The surface this nanobody covered on the TfoX N-terminal domain-containing protein of Phaeodactylibacter xiamenensis was largely built from a helix near the end of the chain, the tail that follows it, and a neighbouring proline-bearing loop. All structures and changes in binding described here were predicted by computation, and none was measured.

Target sequence: MGVVKINIYSEMTDFDTIGKSLPGSKGGSMFGLRTYNMGRKPFMMLYEGELVCRLFGQDKAAALTLPGTRLFNPRNNRMENWVQIPREQGANWLEWAAKAQATVPG

Starting nanobody, numbered sequentially along the chain: QVQLVESGGGLVQAGGSLRLSCAASGFTFPPYILAWYRQAPGKEREWVAAIYLSGGTIKYADSVKGRFTISRDNAKNTVYLQMNSLKPEDTAVYYCYVLSPSVYWGQGTQVTVSA

Co-folded model of the target and the binder:
Amino acid sequence: MGVVKINIYSEMTDFDTIGKSLPGSKGGSMFGLRTYNMGRKPFMMLYEGELVCRLFGQDKAAALTLPGTRLFNPRNNRMENWVQIPREQGANWLEWAAKAQATVPG
Amino acid sequence: QVQLVESGGGLVQAGGSLRLSCAASGFTFPPYILAWYRQAPGKEREWVAAIYLSGGTIKYADSVKGRFTISRDNAKNTVYLQMNSLKPEDTAVYYCYVLSPSVYWGQGTQVTVSA
Repeated sequence: MGVVKINIYSEMTDFDTIGKSLPGSKGGSMFGLRTYNMGRKPFMMLYEGELVCRLFGQDKAAALTLPGTRLFNPRNNRMENWVQIPREQGANWLEWAAKAQATVPG
Repeated sequence: QVQLVESGGGLVQAGGSLRLSCAASGFTFPPYILAWYRQAPGKEREWVAAIYLSGGTIKYADSVKGRFTISRDNAKNTVYLQMNSLKPEDTAVYYCYVLSPSVYWGQGTQVTVSA
């Protein structure tokens, strides 16, 4: 029995706000870029103001259908399972971040 | 409006068990993540366990693996935390967490494990 006080957070379109909200995630760095990790394993990073998510299979394919979204390719070095999602898709970032986090083993 | 109702906390001796419940309602979308966190006195809130919508994946913090089990009952929109082999260091306020599409927290339920 009892009514629980509900805490509602602001719109989740900011990289650090999203990262801090996800279970067990910790801020980190990879390639000199800010990341969020499970343990030592990154699942998302921030590149040139855009969200880069670790995605596979159907989730990867679906993300790539979003306008402006493409494989992460820094300095023409394409990273097959990292998908770069533009700022214009910011309303979708939380969903993709959650999917990316699920991909980390253990 | 999203509502979270937690229950099941209490006082238990070391080696005992408790089952926490969090009834969740009012979501516009199915939750992407359902989770439990805890906060011991003088410590930061820490993640304990999570269930992800994608693939039904379940994850645990290392400190609770093998002792705690997270589960959900979709018909009741309720997430559970079965806590076995409890230790004094499990003493904390336990919080329900829901991501759908925003983050929501419960008010917490106290779990106290006596030696």

At the start, binder residues I33, A35, Y37, W47, A50 and Y97 gathered around the target's P23. Binder residues Y32, I33, Y52 and L99 lay along the target helix from L94 to A102, and the binder's K59 reached the backbone of the tail.

## Round 1: Y104Q

Y104Q, in CDR3, was predicted to be harmless, ranking about level with the start. The tyrosine had only grazed the target's N7, and the glutamine found no lasting partner. Although the pose shifted, there seemed to be little to lose at this position. The starting sequence remained the working design.

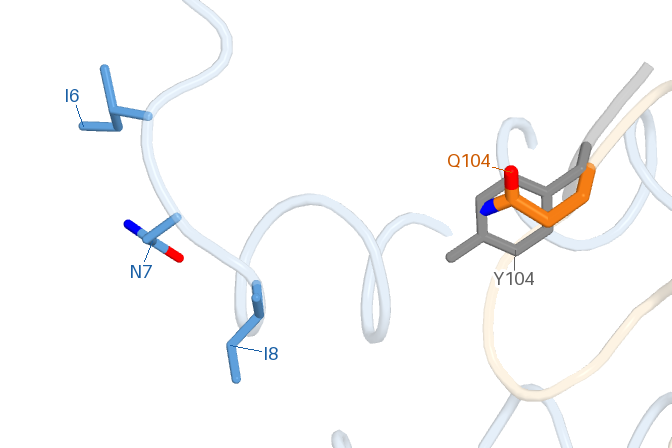
Y104Q beside target I6, N7 and I8, with the old side chain gray, the new one orange and target residues blue. These views use one predicted model apiece and draw its polar contacts as dashes; some don't hold up in repeat predictions, and the text doesn't count them.

## Round 2: Y52V/S102T

Y52V/S102T ranked far lower and was dropped. In CDR2, Y52 had hydrogen-bonded to target Q101 and rested against Q101 and A102, whereas S102 in CDR3 had merely brushed target Y9. The mutant could not be placed reliably on the target. Losing the tyrosine was the likelier cause, since valine has neither its reach nor its hydroxyl, but the two mutations were not separated.

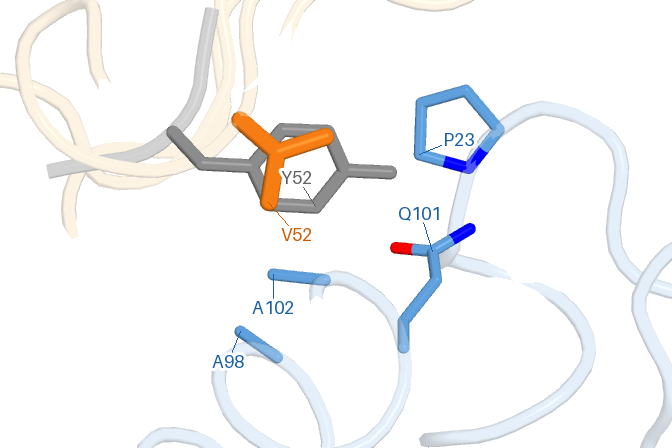
Y52V with target P23, A98, Q101 and A102.

## Round 3: I33F

The CDR1 mutation I33F was predicted to be harmful. Isoleucine had bridged P23 in the target loop and A98 in the helix. Phenylalanine lay against target L22 and P23 and let go of A98, while binder Y32 picked up target L94. The larger ring may have fitted poorly between loop and helix, and isoleucine stayed.

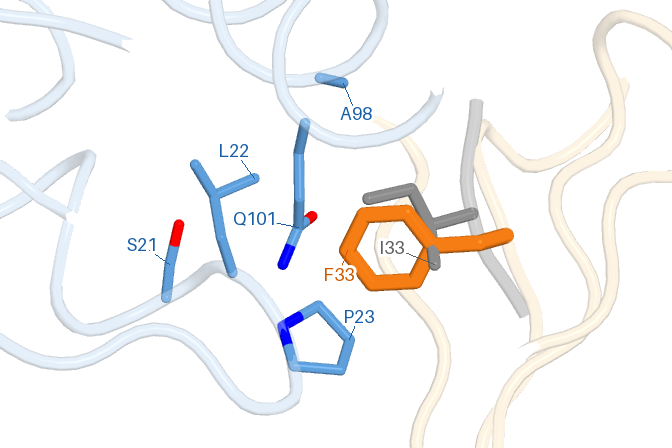
I33F among target S21, L22, P23, A98 and Q101.

## Round 4: Y52L/Y97K

With Y52L/Y97K, the design ranked far lower. Besides the contacts of Y52 with the target helix, this pair gave up those of Y97 in CDR3, which had hydrogen-bonded to the backbone of target S21 and leaned on S21 and P23. No dependable pose emerged. Removing an aromatic anchor from both helix and loop was probably too much, though the share of each was unknown. Both tyrosines were retained.

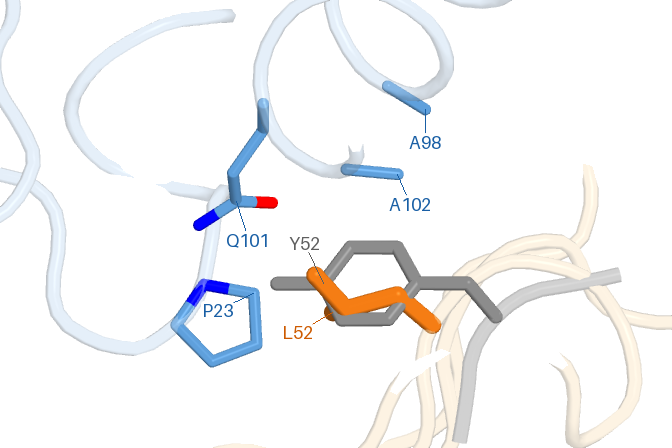
Y52L with target P23, A98, Q101 and A102.

## Round 5: P101R

P101R, in CDR3, was predicted to be helpful and entered the working design. Proline had made glancing contact with target L94, and arginine extended that light touch to target Y9 and M12. Elsewhere, binder S54 lost its hydrogen bond to target D59. Such faint contacts hardly explained the gain, which may have come from the longer side chain or from freeing the backbone of proline's constraint.

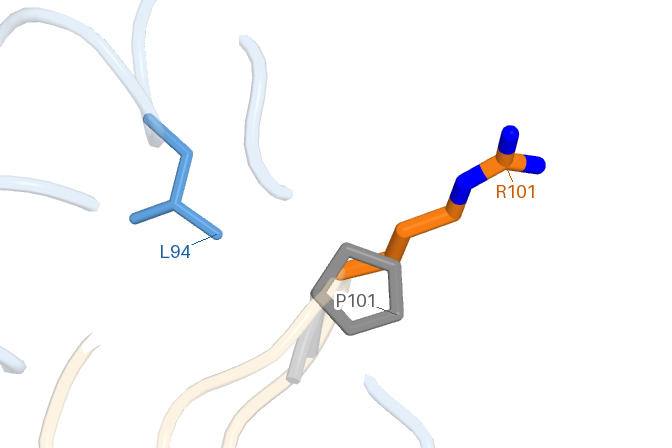
P101R next to target L94.

## Round 6: S54R

S54R, in CDR2, ranked lower than the new working design and was not kept. By now the serine was hydrogen-bonded to target K99. Arginine lay against that lysine instead, bringing two positive charges close together. Repulsion and the lost bond plausibly outweighed the new packing and backbone hydrogen bond between binder W105 and target K5.

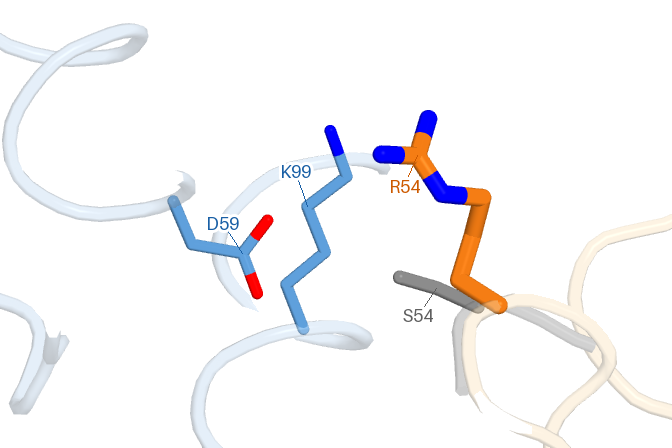
S54R with target D59 and K99.

## Round 7: K59Y

The prediction for K59Y, also in CDR2, was that it would be harmful. Lysine had rested on target A102 and hydrogen-bonded to the backbone of V104. Tyrosine bonded to the target backbone at both Q101 and V104 and contacted M38 and G106, while binder A35 gained target P23. However, binder I33 lost target A98, and binder W47 lost target M38. The ring may have made its contacts at its neighbours' expense, and lysine was kept.

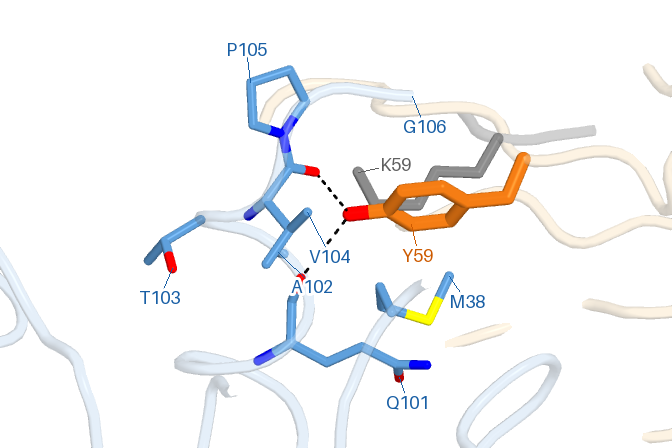
K59Y with target M38 and the stretch from Q101 to G106.

## Round 8: I33F

I33F, now made in the design carrying P101R, ranked far lower. This time phenylalanine kept both target P23 and A98 and added L22. Binder Y32, A35 and K59 also gained contacts, with target A98, P23 and M38 respectively. These additions did not account for the drop, though crowding by the rigid ring was one possibility. The working design kept I33.

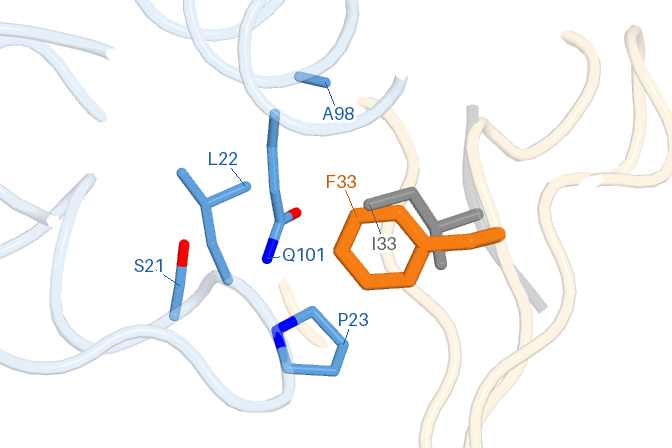
I33F with target S21 to P23, A98 and Q101.

## Round 9: Y32L

Y32L, in CDR1, ranked higher and was carried forward with P101R. Leucine sat against the same target residues as tyrosine had, L94 and E95, so no new partner explained the improvement. A smaller aliphatic side chain may simply have fitted better against the target's leucine and the nonpolar stem of its glutamate.

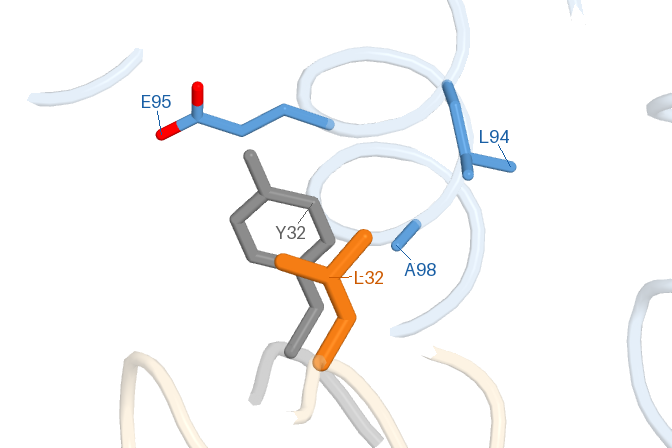
Y32L against target L94, E95 and A98.

## Round 10: G55N

G55N, in CDR2, left the ranking essentially unchanged. Glycine had made no persistent contact, and asparagine just reached target A102. Binder L32 gained packing against target A98, while binder S54 lost its hydrogen bond to target K99. These changes may have cancelled, and the mutation was not adopted.

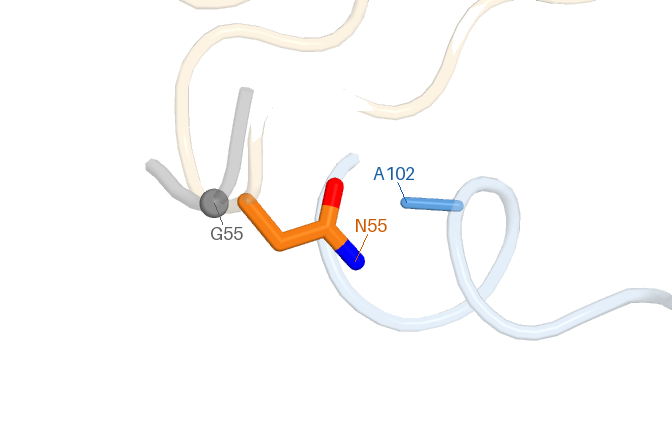
G55N near target A102.

## Round 11: S54V

S54V was predicted to be harmful. Valine has no hydroxyl, so the hydrogen bond to target K99 gave way to a marginal contact, and binder I33 also came away from target A98. Together with the arginine result, this suggested that a small, neutral hydrogen-bond acceptor suited the spot facing that lysine. Serine stayed.

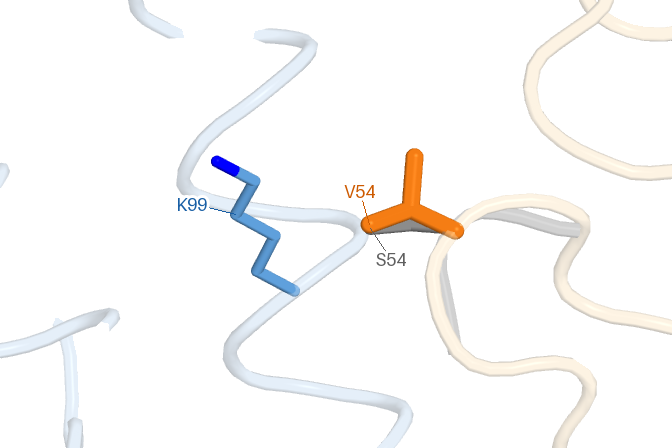
S54V facing target K99.

## Round 12: T57V/Y97Q

The pair T57V/Y97Q ranked lower and was discarded. In CDR2, threonine and valine alike only skimmed target A102. Glutamine at binder position 97 preserved the hydrogen bond to the backbone of target S21 but not the packing against P23. Binder A35 gained that proline, and binder S54 lost its bond to target K99. Aromatic rings stack well on proline, so the missing ring was a reasonable suspect, although Y97Q was not tried alone.

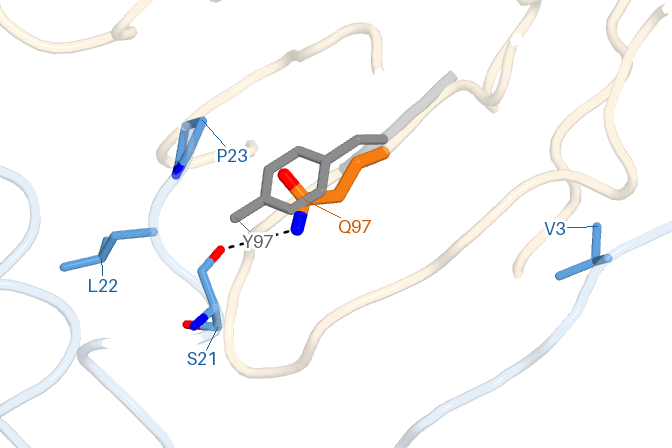
Y97Q with target V3, S21, L22 and P23.

## Round 13: F29Y

F29Y, in CDR1, was predicted to be harmless but brought no gain. Neither ring held a stable contact with the target, so the added hydroxyl presumably had nothing to offer the interface. The working design was unchanged.

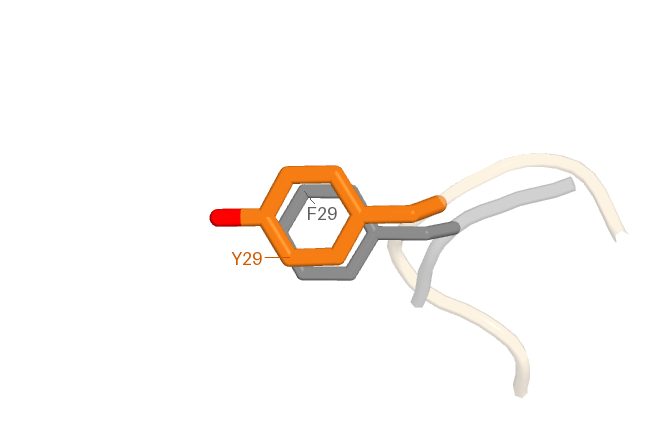
F29Y, with no target residue close enough to be drawn.

## Round 14: Y97H/V103I

Together, the CDR3 mutations Y97H/V103I ranked lower. Histidine only brushed target S21, losing both the tyrosine's backbone hydrogen bond and its contact with P23. At binder position 103, valine had rested on target M12, whereas isoleucine lay against S21 and formed a main-chain hydrogen bond with I6. The weakened hold on the proline loop may have been responsible, but so may the departure from M12. Neither mutation was kept.

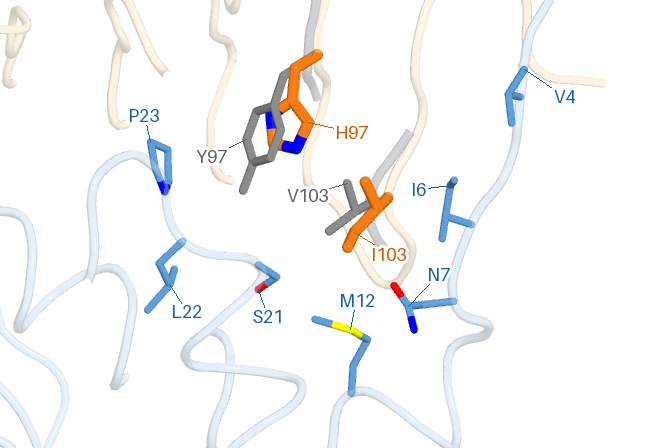
Y97H and V103I with target residues including I6, M12, S21 and P23.

## Round 15: R101L

R101L was predicted to be harmful. Arginine had been in light contact with target S10, M12 and L94. With leucine the pose shifted, and the position was left with a backbone hydrogen bond to target S10. Since arginine outranked both proline and leucine, its length or charge probably mattered beyond the mere removal of proline. It stayed in the working design.

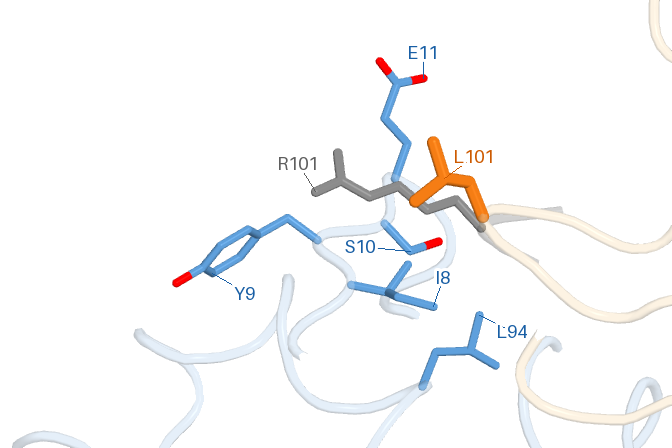
R101L with target I8 to E11 and L94.

## Round 16: S102R/V103P

S102R/V103P, in CDR3, ranked higher and joined the working design. Serine's hydrogen bond to the backbone of target N7 was lost, and arginine only grazed target M12. Proline kept the contact that valine had made with M12, and the pose shifted. Proline may have stiffened the loop in a favorable shape, but the contacts offered no clear explanation, and neither mutation could be credited alone.

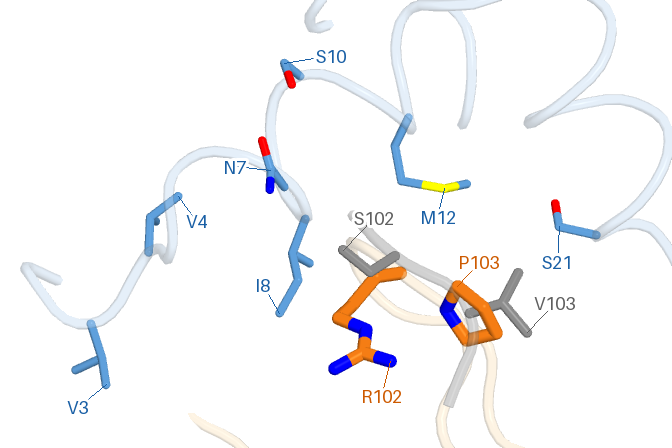
S102R and V103P with target residues including N7, S10, M12 and S21.

## The resulting design

The best design carried Y32L/P101R/S102R/V103P. It ranked far higher than the start, and its interface was predicted with confidence.

Final sequence: QVQLVESGGGLVQAGGSLRLSCAASGFTFPPLILAWYRQAPGKEREWVAAIYLSGGTIKYADSVKGRFTISRDNAKNTVYLQMNSLKPEDTAVYYCYVLSRRPYWGQGTQVTVSA

In this complex, binder L32 lay across target L94, E95 and A98. In CDR3, R101 packed against target Y9, P103 against target M12, and L99 spanned target S21 and L94. The original residues around the target's P23 were all still in place.

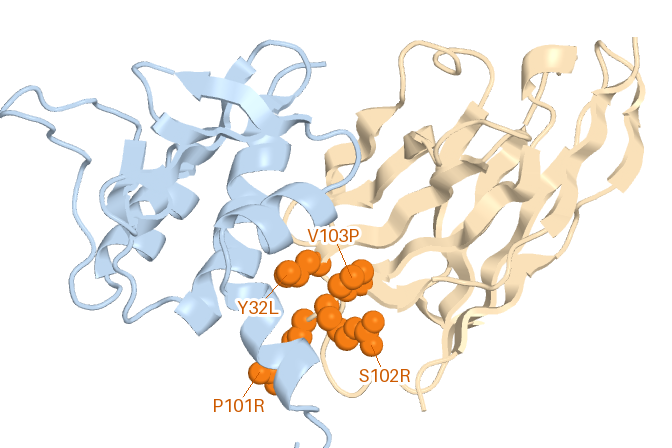
The whole final complex, with the target pale blue, the binder pale orange and side chains that differ from the start as orange spheres.

## What this target wants

The predictions favored a binder that enclosed target P23 with nonpolar and aromatic side chains, supplied here by I33, A35, Y37, W47, A50 and Y97. Isoleucine was preferred to phenylalanine at binder position 33 in both backgrounds. Tyrosines at binder positions 52 and 97 each combined packing with a hydrogen bond, to target Q101 and the S21 backbone respectively. Every design that replaced either ranked lower, though always with a second mutation present.

Around that core, the predictions favored leucine at binder position 32 against the target helix, serine at 54 facing target K99, and lysine at 59 reaching the backbone of the tail. In CDR3 they favored arginine at 101, and the pair of R102 and P103, near target Y9 and M12. They argued against extra bulk at binder position 33, a tyrosine ring at 59, a positive or nonpolar side chain opposite target K99, and a shorter nonpolar residue at binder position 101. Added contacts alone were a poor guide, since several mutations that gained them ranked lower.